# A helical minibinder against the exodeoxyribonuclease 7 small subunit

The target was the small subunit of exodeoxyribonuclease 7 from Bacillus cereus. Its site was a long, mostly helical surface of hydrophobic side chains bordered by charged and polar ones.

Target sequence: MENKLSFEEAISQLEHLVSKLEQGDVPLEEAISYFKEGMELSKLCDEKLKNVQEQMAVILGEDGELEPFTALGDEA

Starting minibinder, 74 residues: MDYEARFLRSLRSLRRAGALTDEDVVRLIRGFLRFEIREYRREERRLIAAGEREAEGDEELRREFEEIIRRFLN

Here is the predicted structure of the unmutated complex.
Amino acid sequence: MENKLSFEEAISQLEHLVSKLEQGDVPLEEAISYFKEGMELSKLCDEKLKNVQEQMAVILGEDGELEPFTALGDEA
Amino acid sequence: MDYEARFLRSLRSLRRAGALTDEDVVRLIRGFLRFEIREYRREERRLIAAGEREAEGDEELRREFEEIIRRFLN
């Protein structure tokens, strides 16, 4: 389980994969392997962001109901 | 369906049909990962800004949000 990486560390590893792809002459099968590694890192990033959002929502009120969309003021 | 798997399958199909070279596929994979990075950084900024806005004028709430971010993101 790769959840021990911080969000910034996971982003840095994604940027490293992109950097490898930028070096040129990457065979297709290696690029696909890097993409698969990237998908695992993306899942970690997604879970960390969801966790933060859920914990903020818990503090503000009811779980999952406070929302990503509270920013616009008086949303009914 | 996992959009990442669908993306890869689409690239392979176009390559086999002769519509994309190997270099094209590599370039699209790089672009996809770079897009993902940008979107995750944007979402991170959005969550931080939302927390700061919700905690405006409430120092204790601000500290709680900063601790959540540190604990779960860093």

Binder helix 1 lay against target L28, I32, F35 and M39. Helix 2 ran along most of the site, and helix 3 covered the target's stretch from K48 to L60. Every structure and effect on binding described here was computed rather than measured. Each design was made from the best one so far, the incumbent, and compared with it. Edits always refer to binder residues.

## The middle of helix 2 and the binder's ends

Design 1 combined R15K, R34Y and Y40S and was predicted to boost binding. The contacts did not explain why. Binder Y40 had reached target F7, S42, C45, D46 and L49, whereas serine kept only F7. Binder position 34 lost its salt bridge to target E22, and the new lysine only grazed target L28. All three edits were carried forward.

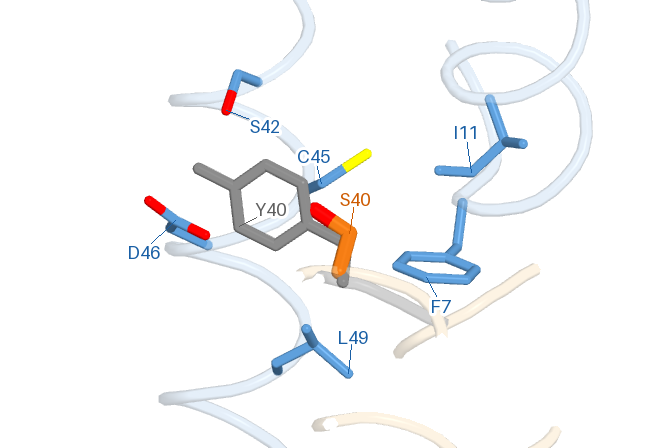
Y40S, with the old side chain in gray, the new one in orange, and target F7, I11, S42, C45, D46 and L49 in blue. Dashes in these pictures mark polar contacts in a single prediction; the discussion ignores those that don't recur across predictions.

Design 2, with F7V, I37Y, E43Q and L73N, was expected to bind about as well as the incumbent, which stayed. Asparagine gave up leucine's backbone hydrogen bond to target F7 and its packing against K48, L49 and V52. Tyrosine added target I11, perhaps in compensation, while valine still met target F35 and glutamine remained peripheral.

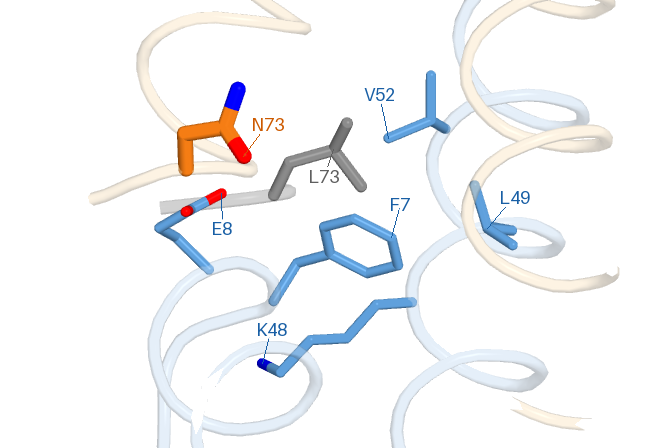
L73N beside target F7, E8, K48, L49 and V52.

In design 3, M1S, D2E, E4G and S13A were together expected to help. Binder E4 had rested on target F35 and M39, which glycine hardly reached, and the other edited positions made little or no contact. Removing a charge from this hydrophobic patch may have been useful, as may the contacts gained between binder L8 and target I32 and between binder V26 and target L28. This became the incumbent.

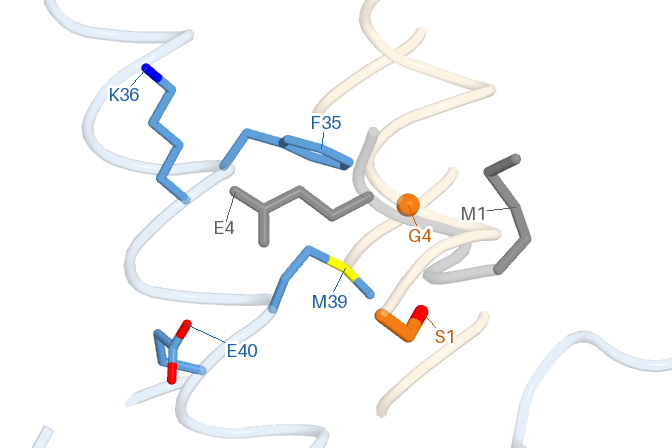
E4G and M1S near target F35, K36, M39 and E40.

## The hydrophobic face of helix 2 and the packing of helix 3

Design 4 carried I29L, R30A, F32H and I69F and was predicted to diminish binding greatly. The old side chains had touched target A31, I32 and F35 (from position 29), L21 and E22 (30), F35 and M39 (32), and M56 (69). The edited binder could not be placed reliably, so its contacts offered no way to assign blame.

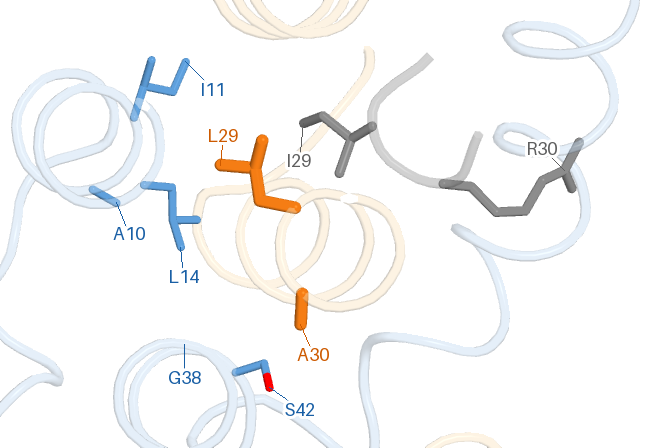
I29L and R30A, with the old binder overlaid on the new pose, near target A10, I11, L14, G38 and S42.

L33V, F72Y and L73Y made up design 5, which was expected to be a much weaker binder. Valine met target V18 in place of F35 and G38. The backbone hydrogen bond to target F7 passed from binder position 73 to 72, and Y73 lacked leucine's contacts with target K48, L49 and V52. Either poorer central packing or a shifted helix end could have been responsible.

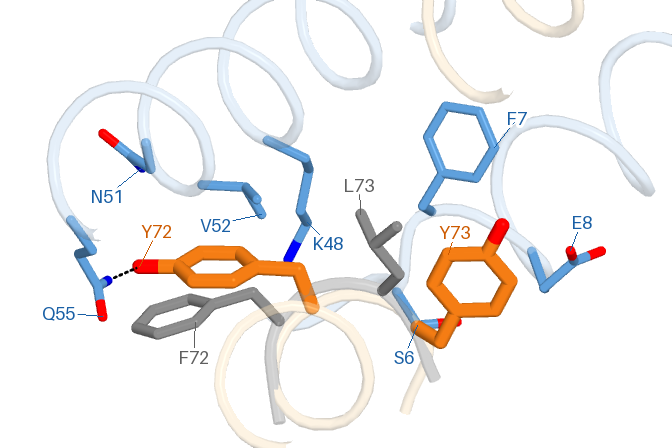
F72Y and L73Y among target S6, F7, E8, K48, N51, V52 and Q55.

Design 6 introduced R30Y, F32M and L47R, a set expected to hurt badly. No dependable arrangement of the complex emerged. Binder L47 had lain against target L49 and Q53, where a charge may have been unwelcome. As in design 4, binder R30 and F32 were replaced together, which cast suspicion on that pair without separating them.

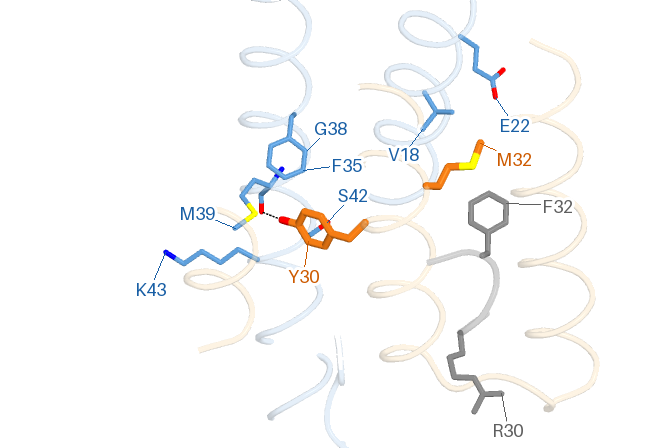
R30Y and F32M, with the old binder superimposed on the new pose, near target V18, E22, F35, M39 and S42.

## Around target I32, F35 and S42

For design 7, the edits L8E, V25I and F65L were predicted to diminish binding. Glutamate exchanged leucine's packing against target I32 and F35 for a salt bridge to K36. An exposed ion pair often repays little of the cost of uncovering a hydrophobic surface, which may have applied here. Binder I25 still met target L28, while binder L65 fell short of target L60.

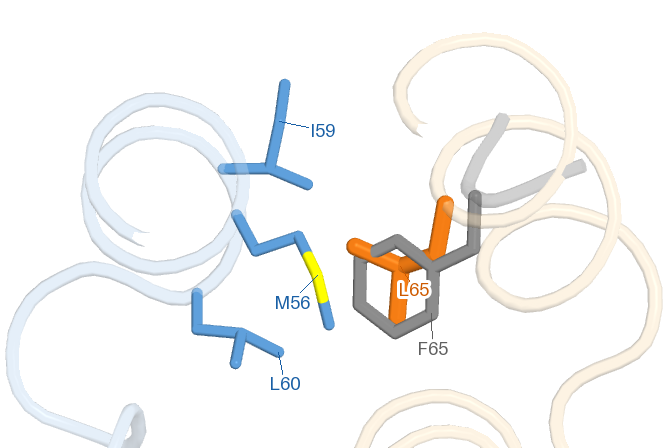
F65L against target M56, I59 and L60.

Design 8 (I29F, I37M and N74R) was expected to be a far weaker binder. Yet phenylalanine kept target A31, I32 and F35, methionine kept target I11, L14 and E15, and arginine gained a salt bridge to target E8. These contacts left the drop unexplained, although binder L8 and V26 lost packing, so the larger ring may have crowded the interface.

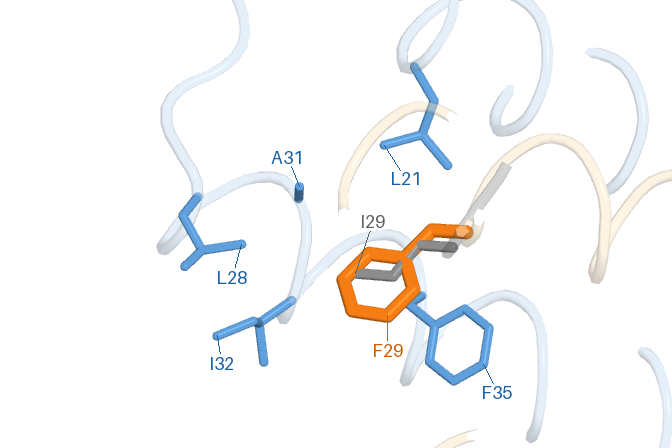
I29F among target L21, L28, A31, I32 and F35.

Design 9 joined L8E to E36I and E44Q, and the combination was expected to hurt. Binder position 8 again lost target I32, though it retained F35. Isoleucine stayed against target M39 and S42 but could not form glutamate's hydrogen bond to S42. Glutamine turned a like-charge approach to target E8 into a hydrogen bond, apparently too little to offset the losses.

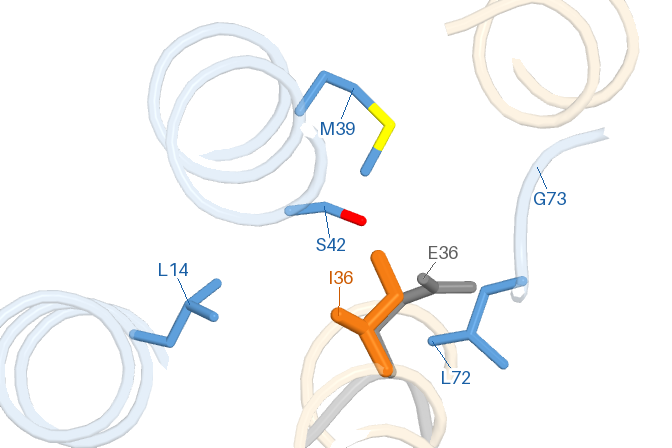
E36I beside target L14, M39, S42, L72 and G73.

With I29T, Y34V, S40I and F65V, design 10 left predicted binding about unchanged and was not adopted. Threonine lost target A31 and I32, and binder V65 only brushed target M56, I59 and L60. Meanwhile binder V34 settled against target V18, and I40 added target I11, S42 and C45. Better packing in the middle plausibly balanced losses on either side.

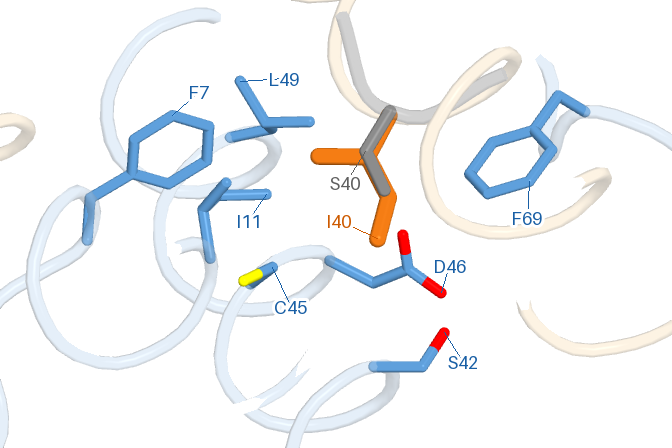
S40I among target F7, I11, S42, C45, D46, L49 and F69.

Design 11 contained F7W, E36I and G51W and was expected to be a weaker binder. Binder W7 preserved the contact with target F35, and W51 made fuller contact with target M56. Isoleucine again gave up the hydrogen bond to target S42, and this time lost M39 too. The repetition suggested a role for binder E36, though it was never edited alone.

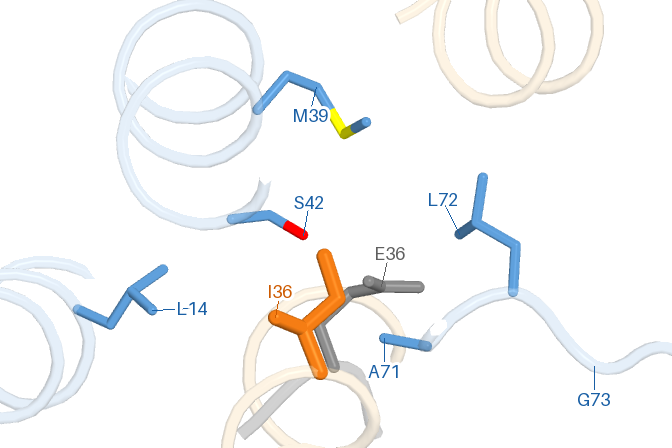
E36I with target L14, M39, S42, A71, L72 and G73.

The tyrosine edits of design 12, L8Y, V26Y and I68Y, were predicted to diminish binding sharply. Binder Y26 formed hydrogen bonds to the backbone of target V26 and L28, but binder Y8 traded target I32 for M39, and Y68 lost target V52 and Q55. These large rings may have fitted poorly where compact aliphatic side chains had sat.

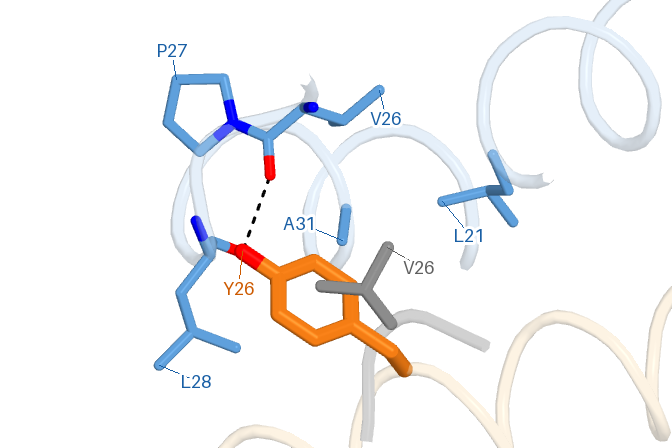
V26Y beside target L21, V26, P27, L28 and A31.

R12I, F32I and I37N, in design 13, were expected to hurt. Replacing binder R12 removed a like charge near target K36 and added packing with target I32. However, binder position 32 lost target M39, and asparagine kept target L14 while losing I11 and E15. Thinner hydrophobic coverage from helix 2 was a likely cost, and design 3 remained the incumbent.

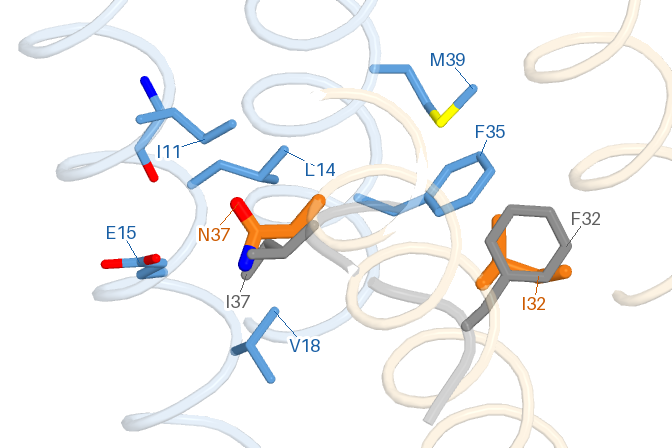
I37N and F32I near target I11, L14, E15, V18, F35 and M39.

## The charged middle of the site and the surface around target V52

Design 14 brought together I29L, S40R and I69F and was predicted to boost binding slightly. Serine had touched only target F7. Arginine also reached C45 and L49, hydrogen-bonded to S42 and formed a salt bridge with D46, its long stem and charged tip seemingly suiting this mixed surface. Leucine preserved the contacts of position 29, and phenylalanine added target V52 to M56. All three edits entered the incumbent. Since I29L and I69F had also appeared in design 4, that earlier drop more likely involved R30A or F32H.

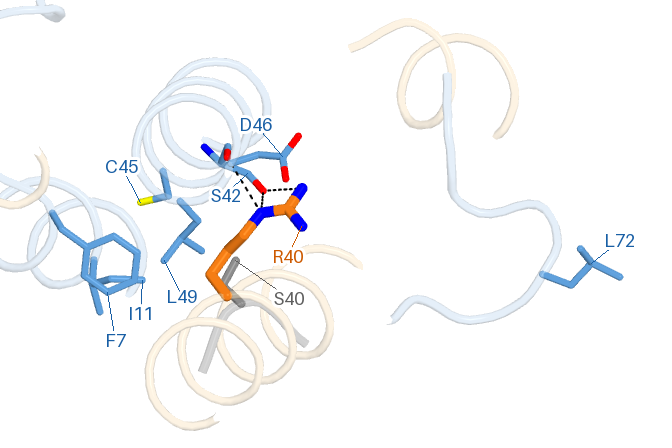
S40R among target F7, I11, S42, C45, D46, L49 and L72.

In design 15, L8V, E44V and F72Q were expected neither to help nor to hurt overall, and the incumbent stood. Binder V8 still covered target I32 and F35. V44 retained target F7 and L49 without placing a like charge near E8, and glutamine hydrogen-bonded to target N51. Any gain may have been cancelled by the loss of the salt bridge from binder R40 to target D46.

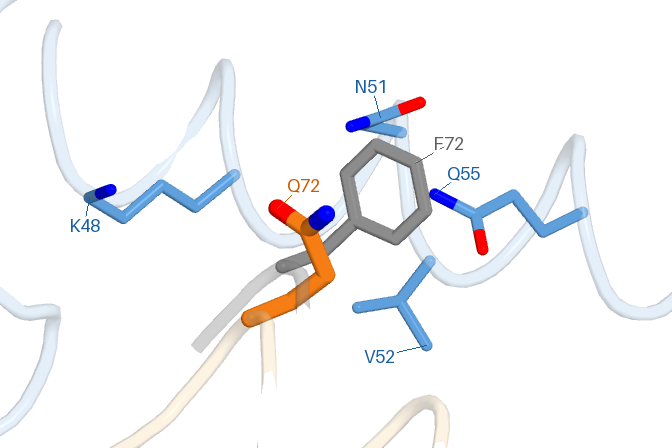
F72Q beside target K48, N51, V52 and Q55.

Design 16, carrying V25F, R41I, R46E and F69V, was expected to be a much weaker binder, and its position on the target was uncertain. Isoleucine could not replace the salt bridges from binder R41 to target E8 and E15. The other edits altered side chains that had met target L28, F69, V52 and M56, so no single cause could be identified.

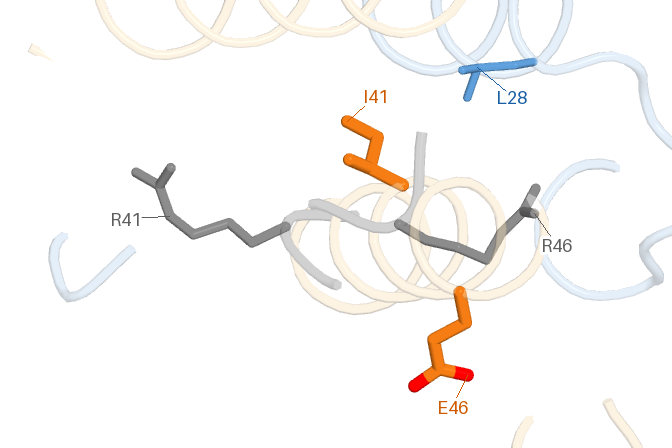
R41I and R46E, with the old binder laid over the new pose and target L28 drawn.

## The interface as a whole

Design 14 was the best overall and was expected to be a far stronger binder than the start. It carried M1S, D2E, E4G, S13A, R15K, I29L, R34Y, Y40R (by way of serine) and I69F.

Final sequence: SEYGARFLRSLRALKRAGALTDEDVVRLLRGFLYFEIRERRREERRLIAAGEREAEGDEELRREFEEIFRRFLN

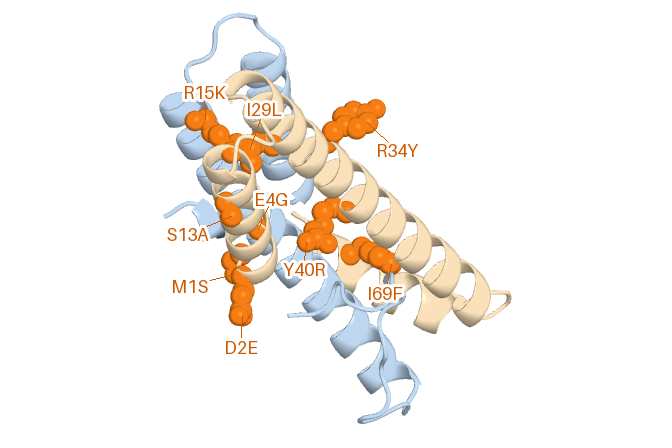
The final complex, with the target in pale blue, the binder in pale orange, and side chains that differ from the start as orange spheres.

Because edits came in groups, the preferences at individual positions remained inferences. The predictions favored hydrophobic coverage of target L28, A31, I32, F35 and M39, supplied by leucine or valine at binder position 8, leucine or isoleucine at 29, and binder V25, V26, F32 and L33. Isoleucine, or possibly tyrosine, at binder position 37 suited target I11 and L14. Binder I68 and F69 covered the surface around target V52 and M56, while positions 65, 72 and 73 tolerated some substitutions.

Along the polar border, the predictions favored keeping binder R30 against target L21 and E22, binder E36 hydrogen-bonded to target S42, and binder R41 paired with target E8 and E15. They gave milder support to arginine at binder position 40, facing target D46. They disfavored designs with glutamate at 8, isoleucine at 36, asparagine at 37, or aromatic rings at 8, 25, 26, 29 or 68, and strongly disfavored those that replaced binder R30 and F32 together.